Design review of a nanobody against a bacterial DUF4440 domain-containing protein

The target, a DUF4440 domain-containing protein or one domain of it: MKKAILLAAIAATTACTSLHVPPSNAELKQQVADTERAFAGTMAKRDHQAFVTFLADETIFYSGSKALRGKDTVAAEWKAFYEKPEAPFSWEPDQVEVLDSGTLAHSSGPVRDPQGKVTARFNSVWRLEAPGKWRIVFDKGERVCDCKKQ

The starting nanobody: EVQLVESGGGLVQPGGSLRLSCAASGRTDSINIMAWYRQAPGKGRELVAGINIYSVTYYADSVKGRFTISRDNAKNTLYLQMNSLRPEDTAVYYCAAATGYFLTPHLVTEEDFDYWGQGTLVTVSS

In silico complex, binder last:
Amino acid sequence: MKKAILLAAIAATTACTSLHVPPSNAELKQQVADTERAFAGTMAKRDHQAFVTFLADETIFYSGSKALRGKDTVAAEWKAFYEKPEAPFSWEPDQVEVLDSGTLAHSSGPVRDPQGKVTARFNSVWRLEAPGKWRIVFDKGERVCDCKKQ
Amino acid sequence: EVQLVESGGGLVQPGGSLRLSCAASGRTDSINIMAWYRQAPGKGRELVAGINIYSVTYYADSVKGRFTISRDNAKNTLYLQMNSLRPEDTAVYYCAAATGYFLTPHLVTEEDFDYWGQGTLVTVSS
């Protein structure tokens, strides 16, 4: 005569809910500005492999009237800019806007030759692909000249 | 607005050399890419070499290693040094300039070039 007391252990599975606070628009603007600076930094460092990591798979870069379509095409065409020890140009963002959805951003700023002369403005469209991870989906520059003096 | 004037064409024997020049005048600070095109009799015009404001160069495969493009920004002059000339290099050579934003000279088309010179004839013949 042995009474087996079966203690049923109630395993309370606590559902771990993490409070996810989306970044503010101001925080996203800062992320995009920092991403653009890091992107420009690849040119200064002569690091073509790092440049490629910023490209979305379906990225489009304009060269004049032509569109370079896709990451592999853009990477191949831009390799020449990284081959010499001296960077052929530099850039920095001076304008950043992020959609209210937080999914796309536009950045722009001056492009300078090695003597520091502004020769163009870049325009980048960035897509948020993971938290804090932006990839460029469009690049299009525009010429800057001293046209108003003429 | 921009005027381009070529010089340096002529008759040369195979294996010889010529240097083409293209003097740019007018609103030259607006120029991004300068290029040499050529057109042989009965053929379409083709890009020979290009150079942008960042000194990034491009050469057609048929001239690579024999031709050198260069640009003197102080003189607003484009050059083409042509060495080891062959009969198939016989063509009218054109200087062209584009004012748009371009990073890769070989991807521009004839439609992107706003200004063209009159051409200079190069004849390679024994």
């Amino acid at each position: 005569m042995k009474k087996a007391i079966l203690l049923a252990a109630i395993a309370a599975t606590t559902a771990c809910t993490s409070l996810h606070v989306p970044p503010s628009n101001a925080e996203l603007k800062q992320q995009v500005a920092d991403t653009e600076r890091a992107f420009a930094g690849t040119m200064a460092k002569r690091d073509h492999q790092a440049f490629v990591t910023f490209l979305a798979d379906e990225t489009i870069f304009y060269s004049g009237s032509k569109a370079l379509r896709g990451k592999d095409t853009v990477a191949a065409e831009w390799k020449a800019f990284y081959e010499k020890p001296e960077a052929p140009f530099s850039w920095e963002p001076d304008q950043v806007e992020v959609l209210d959805s937080g999914t796309l951003a536009h950045s722009s700023g001056p492009v300078r030759d090695p003597q520091g002369k502004v020769t163009a403005r870049f325009n980048s469209v960035w897509r948020l692909e993971a938290p804090g991870k932006w990839r460029i989906v469009f690049d299009k520059g525009e010429r800057v000249c001293d046209c108003k003096k003429q | 607005e921009v005027q381009l004037v070529e010089s340096g064409g002529g008759l040369v024997q195979p294996g010889g050399s010529l240097r083409l020049s293209c003097a740019a005048s007018g609103r030259t600070d607006s120029i991004n890419i300068m290029a040499w095109y050529r057109q042989a009799p009965g053929k379409g015009r083709e890009l020979v070499a290009g150079i942008n404001i960042y000194s990034v160069t491009y050469y057609a495969d048929s001239v690579k290693g024999r031709f050198t493009i260069s640009r003197d920004n102080a003189k607003n002059t484009l050059y083409l040094q042509m060495n080891s000339l062959r009969p198939e290099d016989t063509a009218v050579y054109y200087c062209a300039a584009a004012t748009g934003y371009f990073l890769t000279p070989h991807l521009v088309t004839e439609e992107d070039f706003d200004y063209w010179g009159q051409g200079t004839l190069v004849t390679v013949s024994s």

The site combined target strands carrying Ser63, Gly64, Lys66, Leu68, Thr119 and Arg143, a helical face carrying Glu77, Trp78 and Phe81, and loop residues including Ser65, Pro88 and Phe89. The binder's CDR3 loop covered most of it, with CDR2 alongside. All structures and binding effects here were computed, and none was measured. Numbering is sequential along each chain and follows no antibody scheme.

The first round tried D112K in CDR3, where the binder's Asp112 hydrogen-bonded to target Ser65. The mutation seemed to diminish predicted affinity, so the start remained the working design. The variant could not be placed reliably, but a positive charge may have been unwelcome near target Lys66.

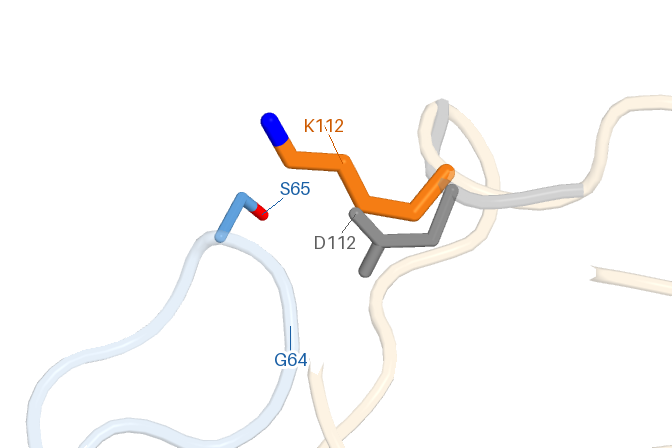
D112K laid onto the earlier design's pose, with the old side chain gray, the new one orange, and target Gly64 and Ser65 blue. Dashes in these pictures mark polar contacts in a single prediction; a bond that most other predictions lack is treated as absent in the text.

L103F enlarged a CDR3 leucine that rested against target Trp78, Phe81 and Phe89. For this binder, the change was predicted to be binding-neutral, and it was not kept. Phe103 lay against target Gly64 instead of the aromatic cluster. New packing by binder Val56 on target Pro88, and by binder His106 on target Glu77, may have compensated.

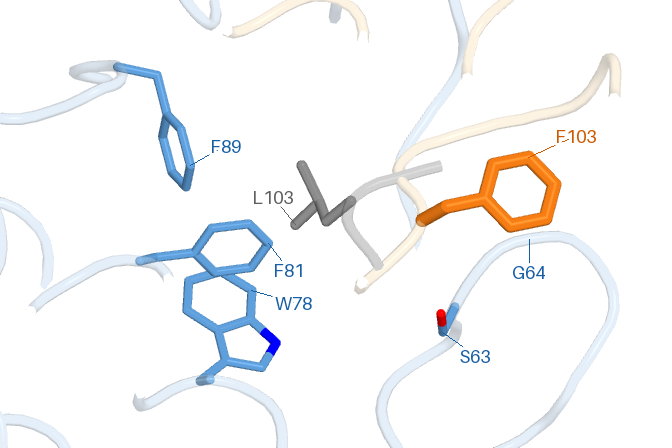
L103F with target Ser63, Gly64, Trp78, Phe81 and Phe89.

L107Y replaced the CDR3 leucine touching target Ser63, Leu68 and Glu77. The variant was predicted to bind worse and was dropped. No dependable pose emerged, so crowding by the larger ring was only a possible cause.

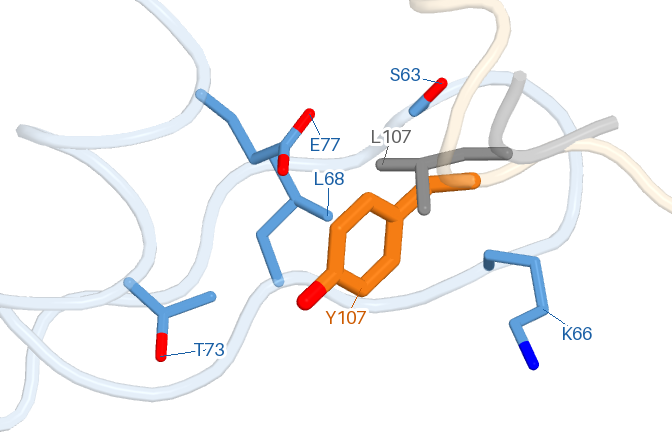
L107Y with target Ser63, Lys66, Leu68, Thr73 and Glu77.

L103I returned to the leucine on the target's aromatic cluster. Per the model, binding moved neither up nor down, and leucine stayed. Ile103 retained target Trp78 and Phe81, exchanged Phe89 for Phe61 and Ser63, and made a backbone hydrogen bond to Ser63. Binder Thr99 lost its backbone bond to target Arg143, suggesting a roughly even trade.

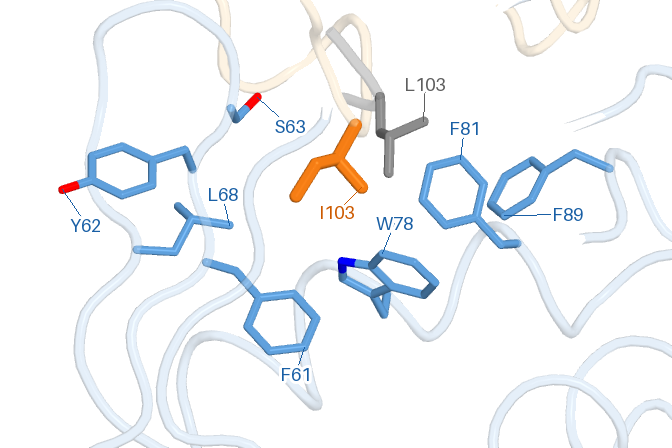
L103I with target Phe61, Ser63, Trp78, Phe81 and Phe89.

T104V swapped a hydroxyl for a methyl in CDR3, where threonine hydrogen-bonded to target Ser63 and touched Phe81. The takeaway was that predicted binding improved, and this became the working design. Val104 packed against target Ser63 and Glu77 and bonded to Ser63 through its backbone. Binder Asp112 gained a salt bridge to target Lys66, although binder Leu107 left Glu77. With the backbone supplying the hydrogen bond, a nonpolar side chain of similar size probably suited this spot better.

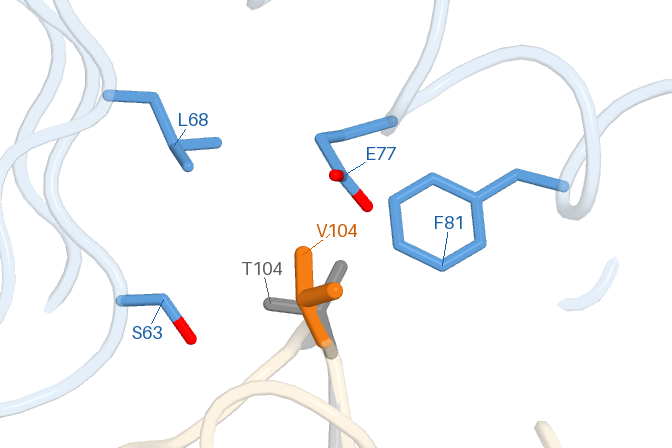
T104V with target Ser63, Leu68, Glu77 and Phe81.

D29F+L107V changed a CDR1 aspartate that grazed target Arg143 and Asp146, along with the leucine resting on target Leu68. The pair worsened modelled binding and was set aside. Phe29 only brushed target Asp146, while Val107 packed against target Lys66 and Leu68. A largely unpartnered aromatic ring could have been costly, but neither mutation was tested alone.

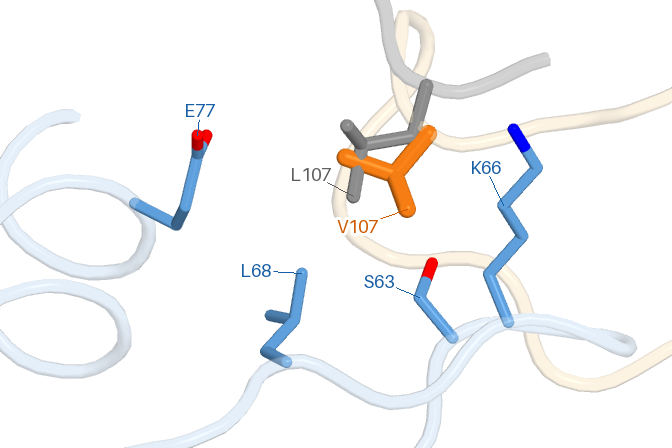
L107V with target Ser63, Lys66, Leu68 and Glu77.

L103F came up again, now beside binder Val104. Here Leu103 contacted the target's three aromatics and made a backbone hydrogen bond to Ser63. This time the mutation appeared to lower predicted affinity, and leucine was retained. There was no trustworthy pose to inspect. Perhaps the loop containing Val104 was less able to rearrange around a ring.

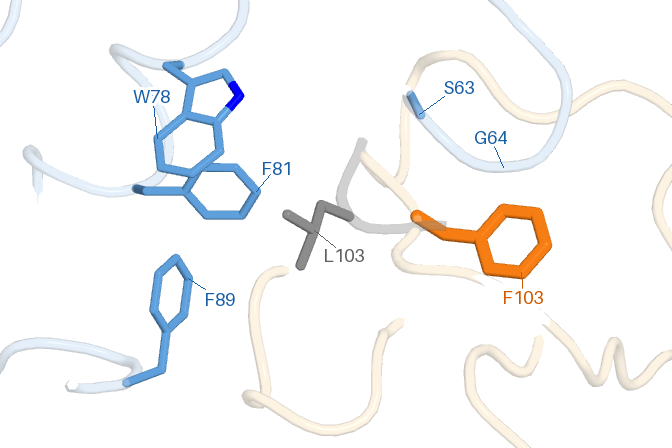
L103F with target Ser63, Gly64, Trp78, Phe81 and Phe89.

I53Q put a polar amide in CDR2, where isoleucine leaned on target Thr119. For this binder, it hindered predicted binding and was not adopted. Gln53 hardly reached Thr119, and the salt bridge from binder Asp112 to target Lys66 disappeared. A branched hydrocarbon probably fitted against the threonine better than a flexible, water-seeking side chain.

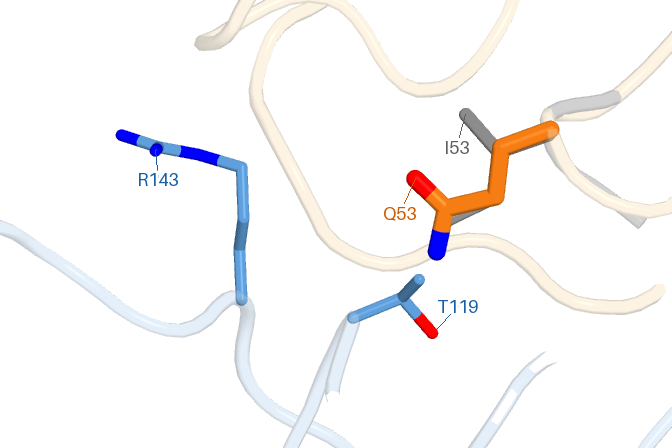
I53Q with target Thr119 and Arg143.

H106S+F113Y altered two CDR3 residues: His106 hydrogen-bonded to target Glu77, and Phe113 had no persistent target contact. The variant was a keeper, predicted to bind better, and both mutations entered the working design. Ser106 only skimmed Glu77, and Tyr113 likewise found no lasting partner. Elsewhere, binder Asn32 gained a hydrogen bond to target Arg143, and binder Val104 met target Phe81. The benefit may have come indirectly through loop shape, and it could not be assigned to either mutation.

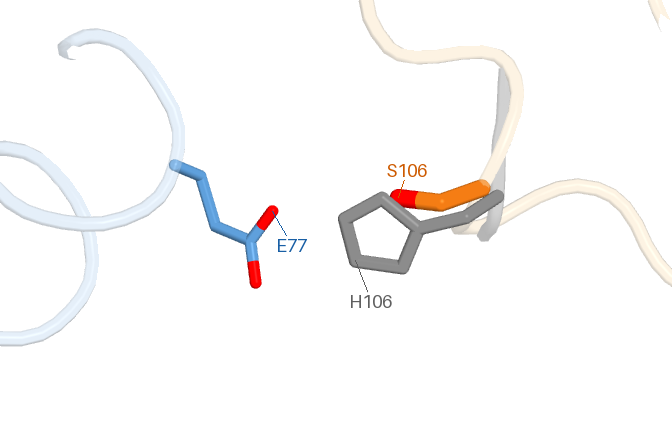
H106S with target Glu77.

N32D added a negative charge in CDR1, where asparagine both packed against and hydrogen-bonded to target Arg143. Per the model, binding stayed about level with the working design, which kept Asn32. Asp32 formed a salt bridge with Arg143, but binder Ile53 lost target Thr119 and binder Leu103 lost target Trp78. Those losses may have offset the bridge and the new CDR3 contacts with target Glu77.

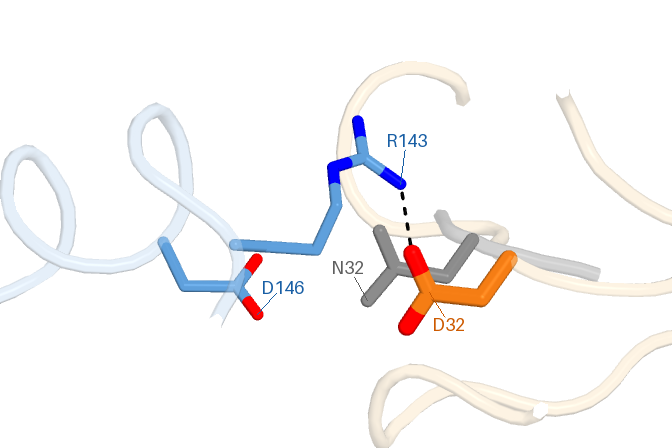
N32D with target Arg143 and Asp146.

Y101F removed the hydroxyl from a CDR3 tyrosine that lay across target Ala120, Gly141, Glu142 and Arg143 and bonded backbone to backbone with Gly64. The upshot was that computed binding deteriorated, so tyrosine stayed. Phe101 preserved all those contacts, although binder Ile53 slipped off target Thr119. The hydroxyl seemed to matter, but the contacts did not show why.

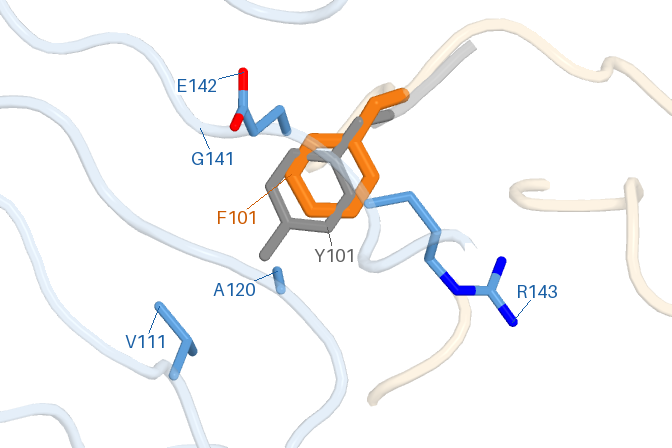
Y101F with target Val111, Ala120, Gly141, Glu142 and Arg143.

Y101M replaced the same tyrosine, on the same strand surface, with a flexible chain. This worsened predicted binding greatly and was discarded. The complex could not be modelled with confidence. Given the smaller loss with phenylalanine, a flat ring probably mattered for covering the small target residues Ala120 and Gly141.

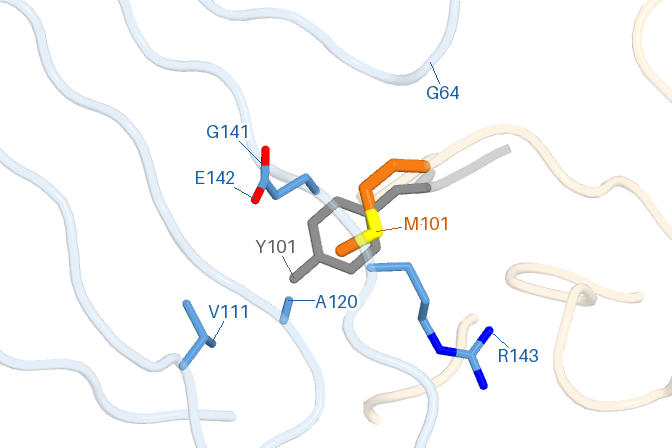
Y101M with target Gly64, Ala120, Gly141, Glu142 and Arg143.

G100E added an acidic side chain at a CDR3 glycine that had no consistent target contact. It seemed to enhance predicted affinity and joined the working design. Glu100 packed against target Gly64 and Ser65 and hydrogen-bonded to both the backbone and side chain of Ser65. Nearby contacts shifted, with binder Ser106 gaining a bond to target Glu77 and binder Thr109 losing one to target Lys66. A carboxylate is a good hydrogen-bond acceptor, and its hold on the Ser65 loop likely explained the gain.

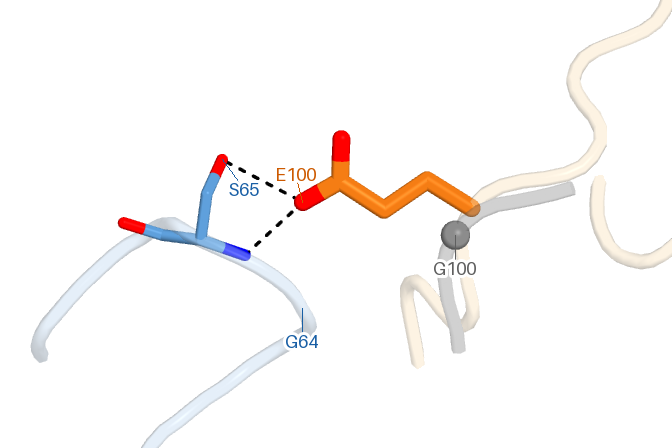
G100E with target Gly64 and Ser65.

D29S+L107V changed the aspartate at the fringe of target Arg143 and Asp146, and the leucine now touching target Lys66 and Leu68. For this binder, the pair was computed to be binding-neutral and was not carried forward. Ser29 just grazed Arg143, and Val107 kept both of leucine's partners. This hinted that Phe29 had been the liability in the earlier pair, though the working design had since changed.

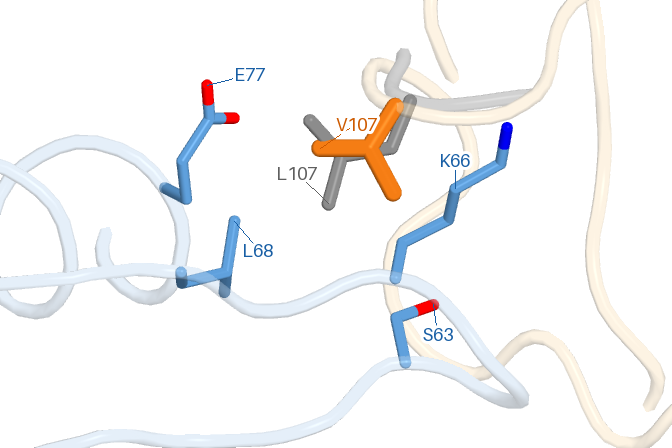
L107V with target Ser63, Lys66, Leu68 and Glu77.

Y54L+D112Q spanned CDR2 and CDR3. Binder Tyr54 lay against target Pro88, Phe89, Asp113 and Thr119 and hydrogen-bonded to Thr119, while binder Asp112 paired with target Lys66. The variant was predicted to bind far worse and was dropped. It yielded no reliable structure. Removing the ring, its hydroxyl and the negative charge plausibly weakened two separate anchors, but each mutation's share was unknown.

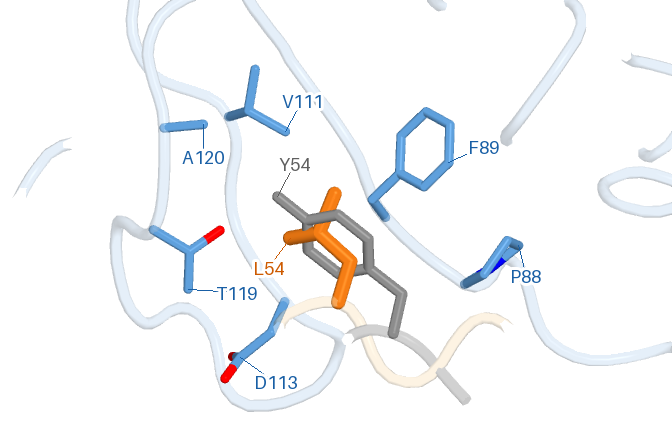
Y54L with target Pro88, Phe89, Asp113 and Thr119.

E100R reversed the charge of the glutamate that held target Gly64 and Ser65. Per the model, binding moved sharply downward, and glutamate stayed. Arg100 still touched Ser65 but lost the hydrogen bonds. Arginine's side chain cannot replace a carboxylate as an acceptor, and nearby target Lys66 may also have repelled it.

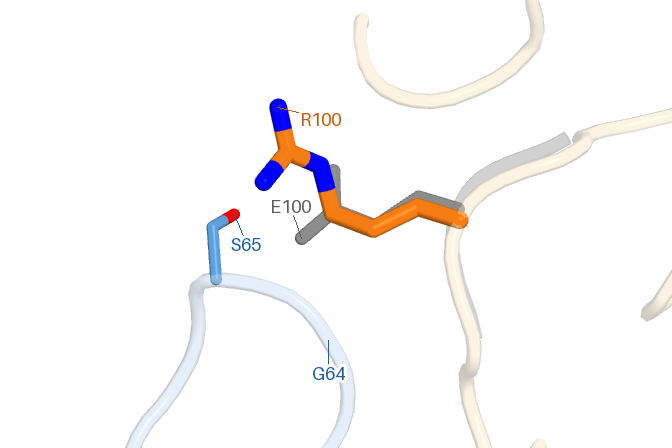
E100R with target Gly64 and Ser65.

The best design carried G100E+T104V+H106S+F113Y. It ranked far above the start in predicted binding and had a confidently modelled interface.

Its sequence: EVQLVESGGGLVQPGGSLRLSCAASGRTDSINIMAWYRQAPGKGRELVAGINIYSVTYYADSVKGRFTISRDNAKNTLYLQMNSLRPEDTAVYYCAAATEYFLVPSLVTEEDYDYWGQGTLVTVSS

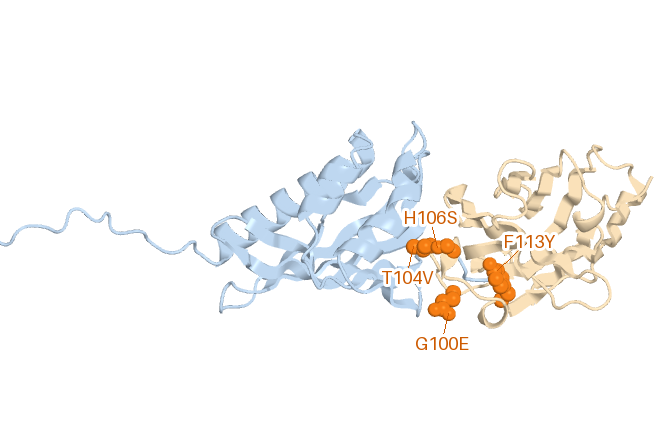
The whole final complex, with the target pale blue, the binder pale orange, and side chains that differ from the start as orange spheres.

Against this target, the predictions favored a CDR3 that combined nonpolar packing with acidic side chains near target Ser65 and Lys66. On the binder, that meant glutamate at 100, aspartate at 112, tyrosine at 101 across the strands, an aliphatic residue at 103 against the aromatic cluster, and valine at 104. Leucine suited 107, and valine appeared tolerable there. Ser106 and Tyr113 were supported only as a pair. In CDR2, the favored residues were the hydrophobic Ile53 and, on evidence from a double mutation, Tyr54.

The predictions argued against positive charge at binder positions 100 and 112, loss of the ring or hydroxyl at 101, glutamine at 53, tyrosine at 107, and phenylalanine at 103 once Val104 was present. None of the variants with CDR1 mutations improved predicted binding, even when one added a salt bridge.